A phenylalanine on a loop beside a hydrophobic strand is the landmark of this site on V-type proton ATPase subunit F from Schizosaccharomyces pombe. A 77-residue minibinder against it was varied, each time starting from the best design so far. All structures and changes in binding were computed, and none was measured.

Target sequence: MSSQSYRERTLVSVIGDDDTVTGMLLAGTGQVNENGDKNFFIITQKTTDEQIAEAFDDYTTKRKDIAIVLINQFAAERIRDRIENHVQAFPAVLEIPSKDDPYDPEKDSILRRVRKIIGE

Starting binder: MDQIEKLILGNMLIKLDWSKSKEEILEKFEKMVEENGFEDIKEEAISFGKEFIDEYKDKKLTYKEAQVYLLEFVAEN

Predicted complex (target, then binder):
Amino acid sequence: MSSQSYRERTLVSVIGDDDTVTGMLLAGTGQVNENGDKNFFIITQKTTDEQIAEAFDDYTTKRKDIAIVLINQFAAERIRDRIENHVQAFPAVLEIPSKDDPYDPEKDSILRRVRKIIGE
Amino acid sequence: MDQIEKLILGNMLIKLDWSKSKEEILEKFEKMVEENGFEDIKEEAISFGKEFIDEYKDKKLTYKEAQVYLLEFVAEN
Repeated sequence: MSSQSYRERTLVSVIGDDDTVTGMLLAGTGQVNENGDKNFFIITQKTTDEQIAEAFDDYTTKRKDIAIVLINQFAAERIRDRIENHVQAFPAVLEIPSKDDPYDPEKDSILRRVRKIIGE
Repeated sequence: MDQIEKLILGNMLIKLDWSKSKEEILEKFEKMVEENGFEDIKEEAISFGKEFIDEYKDKKLTYKEAQVYLLEFVAEN
């Protein structure tokens, strides 16, 4: 990481299912830059593990303007090795539940807190 | 220091080796603050780190639990 990095990283990216990404876009995260690059990635039933990993690599390594990557927990499990190998301080990678996650009873509270923090 | 900056710094903290002493953890965090370009908010970042370390040490949380804790910590401060 270069000595100037955190000031250049202003965006919050989202990797997740349609409901998760839509909720974060409504909170103010979405951007399409001048080259047409989106800082969000919607996972569908046709999405492969490789496609998720490519989006993750794009937001964490190729782009230098992403401060935080929000990723659904189910998606993070599909690329767990990439997440574990991401040891850099930037971007921060936060695993968030989907709205339909039956194994996280606090999912609505977590999503609300995330939206509050990123919308401020 | 805004909440996104706190979230970034807190994420740096939860990734550290919490088997070490508070002093060793703080020293490592201070180096990370310098190495990652936080010079203009260094005093605030270190103050935040001290508060986080004092509350977080010995909680023995999984990574997911630590991130939830961090979200709560940032939201309350």

At the start, binder helix 1 lay against that phenylalanine, Phe90, and the target's strand residues Ile68, Ala92 and Leu94. A binder loop met target Tyr6 and Arg7, while binder helix 4 reached the target helix carrying Ile110, Val114 and Ile117.

## Variant 1: Lys64Arg + Gln67Ser

Lys64Arg + Gln67Ser was predicted to be neutral and was not kept. In binder helix 4, arginine preserved lysine's salt bridge to target Glu77 and added a backbone hydrogen bond to Gln73. Glutamine had bonded to the backbone of target Val93 and Glu95; the shorter serine reached only the latter but still rested on Leu94.

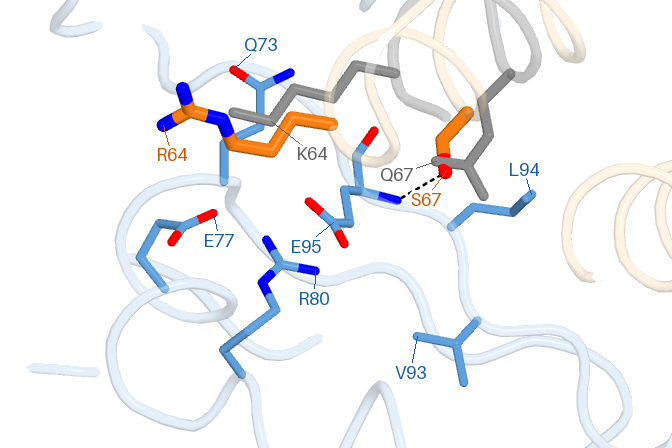
Lys64Arg + Gln67Ser, with old side chains gray, new ones orange and target residues blue, including Gln73, Glu77 and Glu95. These views use one predicted model apiece and draw its polar contacts as dashes; a bond that most other predictions lack is treated as absent in the text.

## Variant 2: Gln3Phe

Predicted affinity decreased with Gln3Phe. Glutamine, near the start of binder helix 1, had leaned on target Ile117. An aromatic ring might seem a good partner for isoleucine, but the mutant could not be placed reliably, leaving the cause unknown.

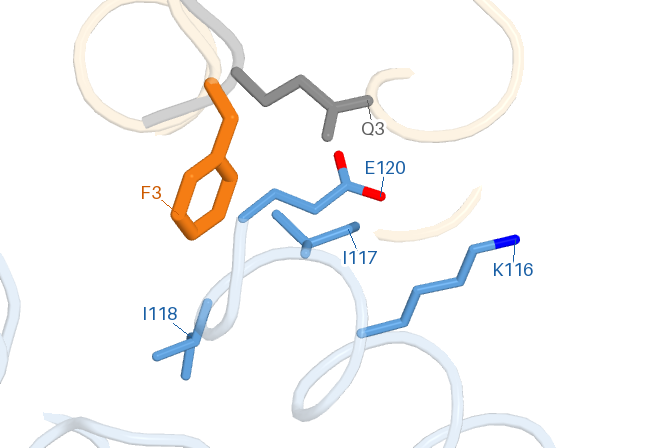
Gln3Phe beside target Lys116, Ile117, Ile118 and Glu120.

## Variant 3: Gln3Phe + Tyr63Leu

Gln3Phe + Tyr63Leu was far inferior by the score. The tyrosine in binder helix 4 had only grazed target Val93 and Glu95. Replacing it appeared to deepen the loss seen with Gln3Phe alone, though no dependable complex emerged to show why.

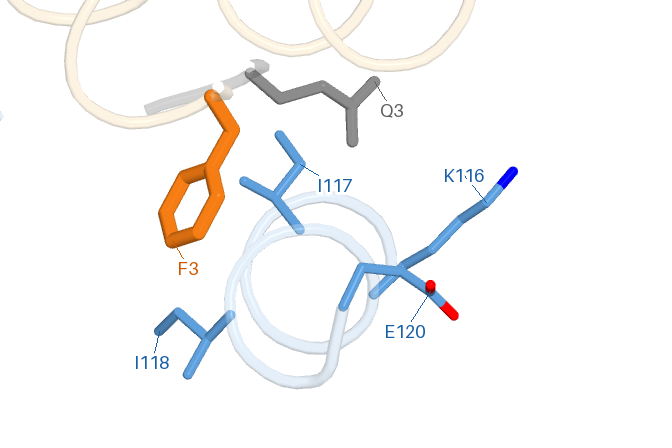
Gln3Phe, one of the paired mutations, near target Ile117 and Ile118.

## Variant 4: Gln3Ser

Gln3Ser left predicted affinity about unchanged and was set aside. The binder exchanged glutamine's contact with target Ile117 for hydrogen bonds to Glu120. A small polar residue was thus tolerated, perhaps because the new bonds offset the lost packing.

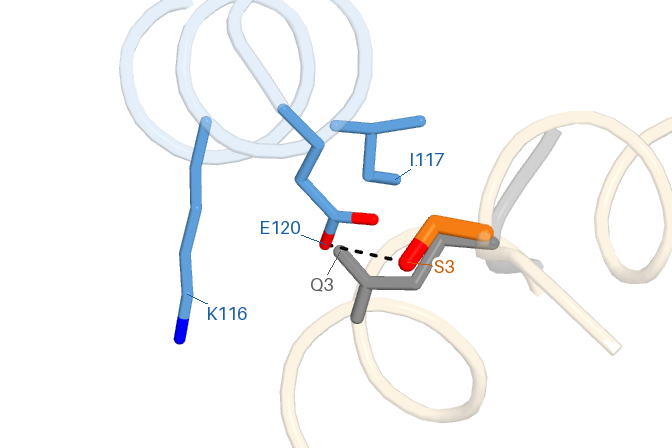
Gln3Ser with target Lys116, Ile117 and Glu120.

## Variant 5: Ile41Glu

By the model, Ile41Glu was about as likely to bind as the start, which remained the best design so far. Isoleucine in the binder loop had rested against target Tyr6, whereas glutamate hardly reached it. That hydrophobic contact therefore seemed dispensable.

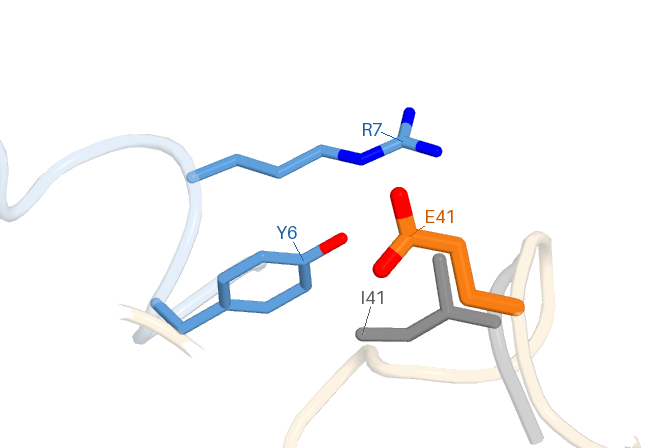
Ile41Glu next to target Tyr6 and Arg7.

## Variant 6: Gln3Lys + Gln67Lys

Gln3Lys + Gln67Lys was predicted to be deleterious. The binder's Gln3 had touched target Ile117, and its Gln67 had bonded to the target strand's backbone. Lysine's side chain cannot accept hydrogen bonds as an amide can, but with two mutations and an uncertain placement, neither could be blamed alone.

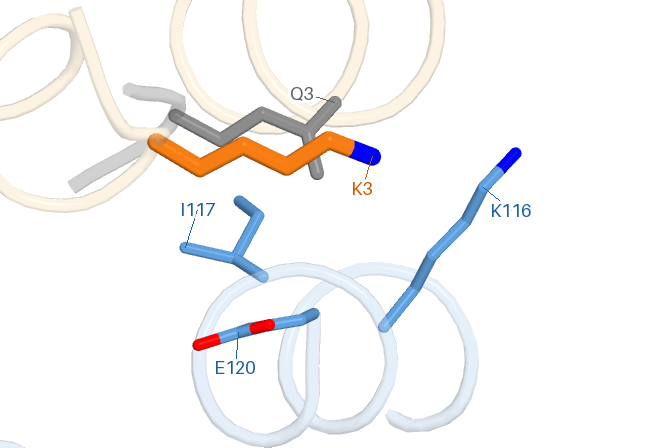
Gln3Lys near target Lys116, Ile117 and Glu120.

## Variant 7: Asn11Glu

Asn11Glu made the design less likely to bind, by the model. Both side chains, in binder helix 1, contacted target Ala92, but binder Leu7 lost target Leu94, and hydrogen bonds to the backbone of target His86 and Glu95 disappeared. A longer, charged residue against this hydrophobic strand may have unsettled its neighbours.

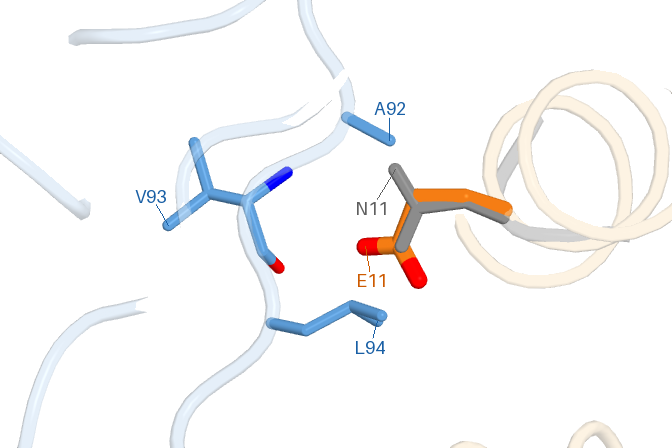
Asn11Glu against target Ala92, Val93 and Leu94.

## Variant 8: Lys64Arg + Val68Glu

Predicted affinity increased with Lys64Arg + Val68Glu, and both mutations were carried forward. Where lysine had formed a salt bridge with target Glu77, arginine also bridged to Glu95 and lay against Gln73, plausibly helped by its broad charged tip. Binder Glu68 kept valine's contact with target Ile110, despite approaching the like-charged Glu106. The gain belonged to the pair, since neither mutation was tried alone.

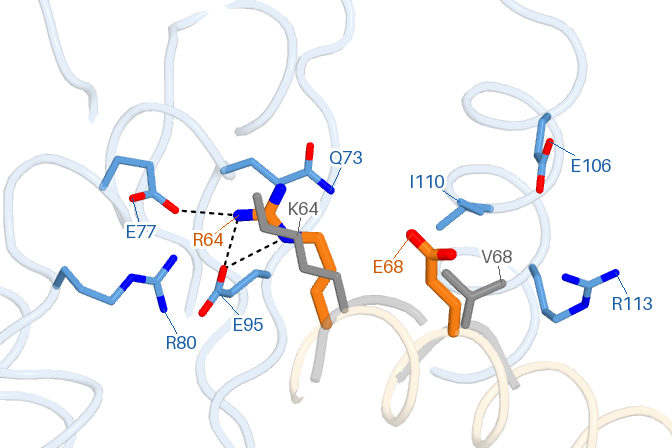
Lys64Arg + Val68Glu among target Gln73, Glu77, Glu95, Glu106 and Ile110.

## Variant 9: Met32Ile + Gln67Lys

Met32Ile + Gln67Lys was predicted to be strongly deleterious, and its position on the target was unresolved. Methionine in binder helix 2 had only brushed target Ala89, whereas glutamine had bonded to the backbone of Val93 and Glu95. Lysine at binder position 67 again accompanied a loss, which raised suspicion without isolating it.

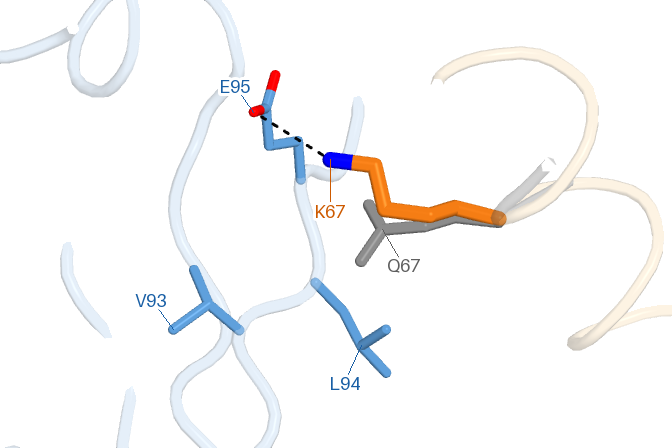
Gln67Lys beside target Val93, Leu94 and Glu95.

## Variant 10: Glu5Met

Glu5Met was roughly equivalent by the score and was not adopted. In the best design so far, this helix 1 glutamate hydrogen-bonded to target Tyr6 and paired with Arg7. Methionine retained only the packing against Tyr6. New contacts between the binder loop and the target's N-terminus may have compensated.

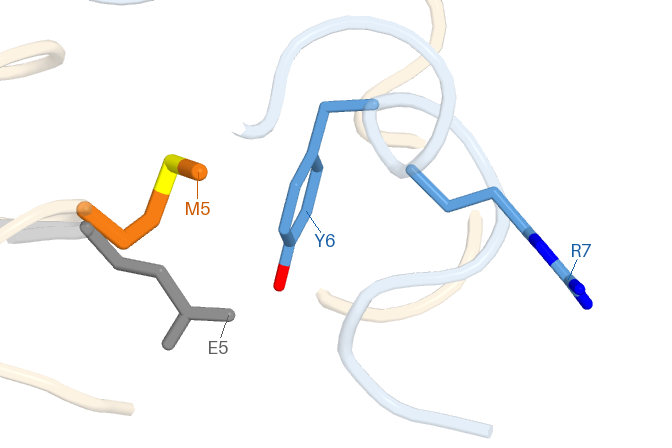
Glu5Met with target Tyr6 and Arg7.

## Variant 11: Tyr63Leu + Gln67Ser

Tyr63Leu + Gln67Ser was predicted to be beneficial and became the best design so far. Tyrosine, by now bonded to the backbone of target Val93, gave way to a leucine touching Glu84. Serine dropped glutamine's bond to target Val93 but held the one to Glu95. Binder Ile4 gained contact with target Ile68, and binder Leu7 with Ile68 and Ile117, although binder Arg64 lost its bridge to Glu95.

Smaller residues on helix 4 may have let helix 1 settle closer. Each mutation had earlier appeared in a neutral or much poorer pair, so context seemed to matter.

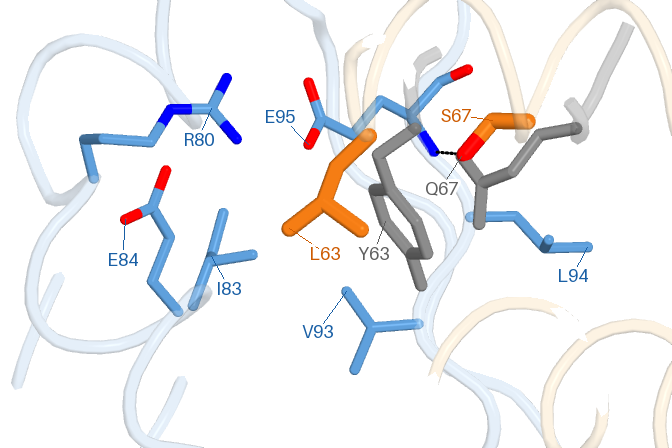
Tyr63Leu + Gln67Ser near target Glu84, Val93, Leu94 and Glu95.

## Variant 12: Arg64Lys + Glu72Lys

Arg64Lys + Glu72Lys was inferior by the score. In binder helix 4, Lys64 touched target Gln73 as arginine had, and Lys72 lay against target Arg113, which glutamate had scarcely met. Elsewhere, binder Met12 lost target Ala89 and binder Lys15 lost its bond to His86. These contacts did not reveal which mutation was responsible.

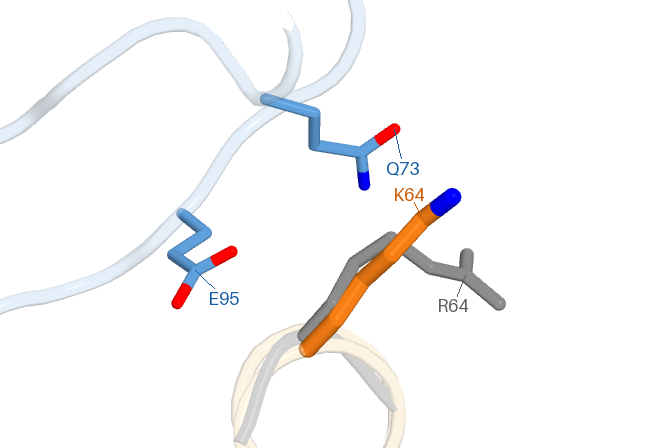
Arg64Lys with target Gln73 and Glu95.

## Variant 13: Asn36Ser + Ala75Tyr

Predicted affinity decreased sharply with Asn36Ser + Ala75Tyr. Asparagine in binder helix 2 had flanked target Phe90, and alanine in helix 4 had sat against Arg113. Lost packing or crowding by tyrosine could each be costly, but the modelled complex was too uncertain to tell.

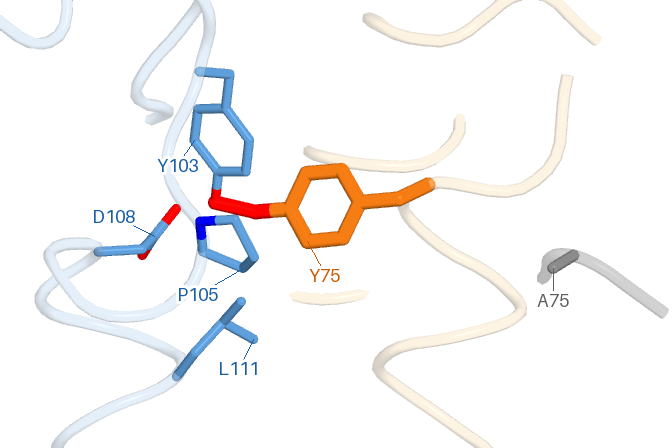
Ala75Tyr, with the old binder laid onto the new pose, near target Tyr103, Pro105, Asp108 and Leu111.

## Variant 14: Ser67Lys + Glu68Lys

With Ser67Lys + Glu68Lys, the design was far less likely to bind, by the model, and found no clear placement. Serine had bonded to the backbone of target Glu95, while glutamate had bonded to Gln73 and touched Ile110. Every variant with binder Lys67 had fared poorly, suggesting that a long cation suited the strand badly, though it always came with another mutation.

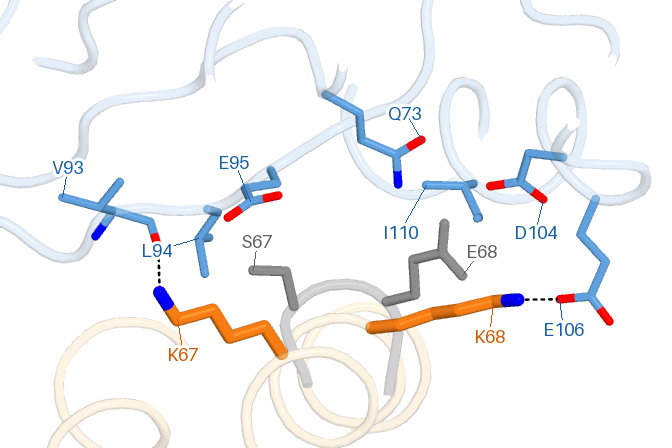
Ser67Lys + Glu68Lys among target Gln73, Leu94, Glu95 and Ile110.

## Variant 15: Glu72Lys

Glu72Lys alone was predicted to be neutral and was not retained. Lysine, like glutamate, made only glancing contact with target Arg113. This pointed to Arg64Lys, alone or in combination, as the source of the loss in variant 12.

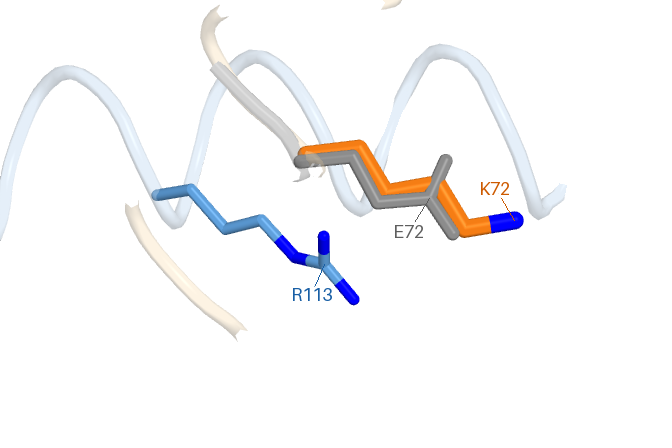
Glu72Lys beside target Arg113.

## Variant 16: Asn11Val + Asn36Asp

Asn11Val + Asn36Asp brought a large decrease in predicted affinity. The binder's asparagines had contacted target Ala92 and Phe90, respectively. Valine is a modest helix former, and aspartate would put charge beside a hydrophobic ring, but no trustworthy structure was available to support either explanation.

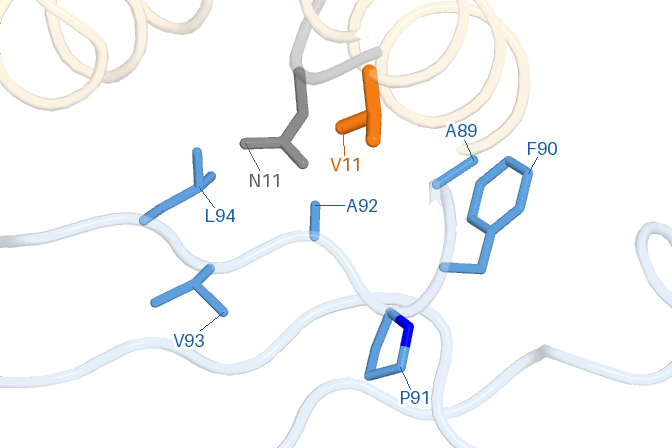
Asn11Val along the target segment from Ala89 to Leu94.

## Variant 17: Glu72Tyr

Glu72Tyr was about level by the score, so glutamate stayed. Tyrosine reached target Ile110, where glutamate had only skimmed Arg113, and binder Asp40 lost its salt bridge to target Arg7. Tolerance of acidic, basic and aromatic residues suggested that binder position 72 contributed little.

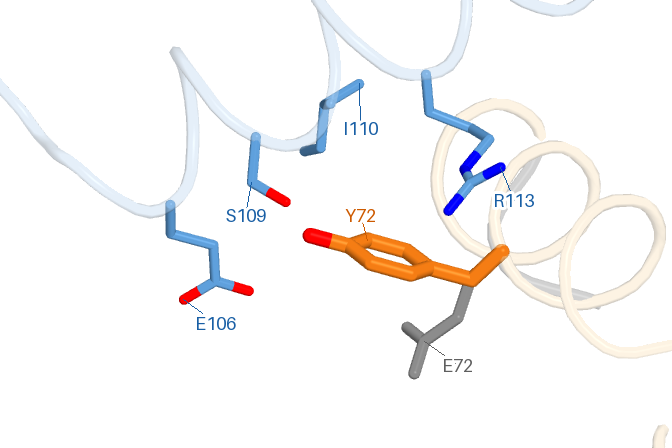
Glu72Tyr near target Glu106, Ser109, Ile110 and Arg113.

## Variant 18: Leu7Asp + Glu68Trp

Leu7Asp + Glu68Trp was predicted to be severely deleterious, with no reliable arrangement of the chains. Leucine in binder helix 1 had nestled among target Ile68, Leu94 and Ile117, where burying aspartate would probably be expensive. Bulky tryptophan also replaced the glutamate bonded to target Gln73, so either mutation could have contributed.

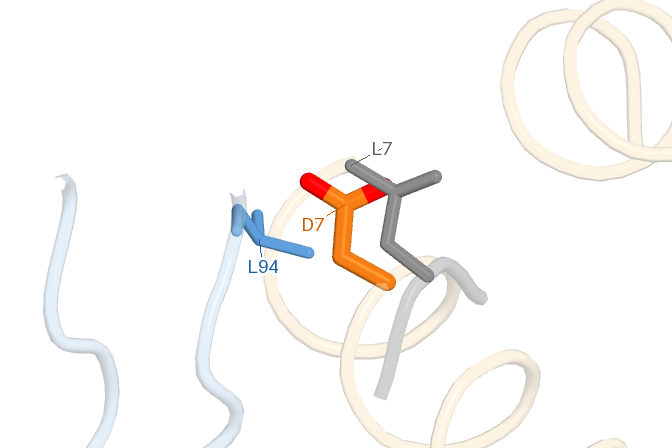
Leu7Asp near target Leu94, with the old binder laid onto the new pose.

## Variant 19: Ile8Leu

Ile8Leu increased predicted affinity and was kept. Isoleucine in binder helix 1 had contacted target Phe90; leucine held that contact and also reached Tyr6 and Ala67. Moving the branch one carbon outward probably fitted this hydrophobic patch better, and leucine's preference for helices may have helped.

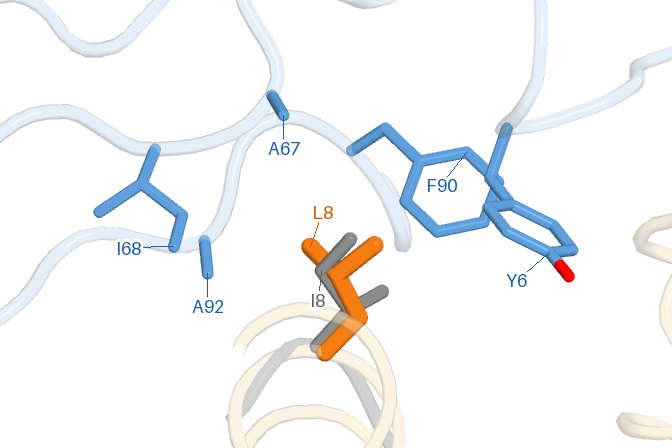
Ile8Leu among target Tyr6, Ala67, Ile68, Phe90 and Ala92.

## The final design

The best design overall was variant 19, carrying Ile8Leu + Tyr63Leu + Lys64Arg + Gln67Ser + Val68Glu. It was far superior to the start by the score, and its interface was predicted with confidence.

Final binder: MDQIEKLLLGNMLIKLDWSKSKEEILEKFEKMVEENGFEDIKEEAISFGKEFIDEYKDKKLTLREASEYLLEFVAEN

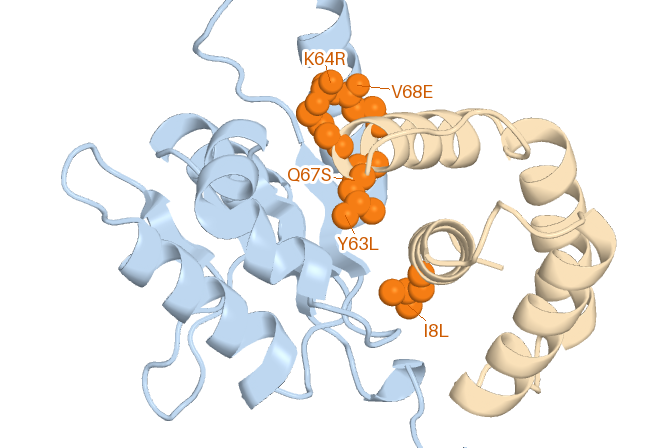
The final complex, with the target pale blue, the binder pale orange and side chains that differ from the start as orange spheres.

## What this target wants

The predictions favored a hydrophobic face on binder helix 1: Leu7 against target Ile68, Leu94 and Ile117, and Leu8 against Tyr6, Ala67 and Phe90. Beside them, binder Asn11 was preferred over glutamate at target Ala92. Binder Phe38 covered target Tyr6 and Phe90, and binder Lys15 bonded to the target loop's backbone, though neither was varied.

On binder helix 4, the predictions favored a combination of leucine at 63, arginine at 64, a small hydrogen-bonding serine at 67 beside the target strand, and glutamate at 68 reaching target Gln73 and Ile110. Binder positions 5, 41 and 72 tolerated the replacements tried.

The clearest things to avoid in the binder, by the model, were phenylalanine at 3 and glutamate at 11. Evidence from pairs alone also argued against lysine at 64 or 67, aspartate at 7, lysine or tryptophan at 68, tyrosine at 75 and replacing Asn36.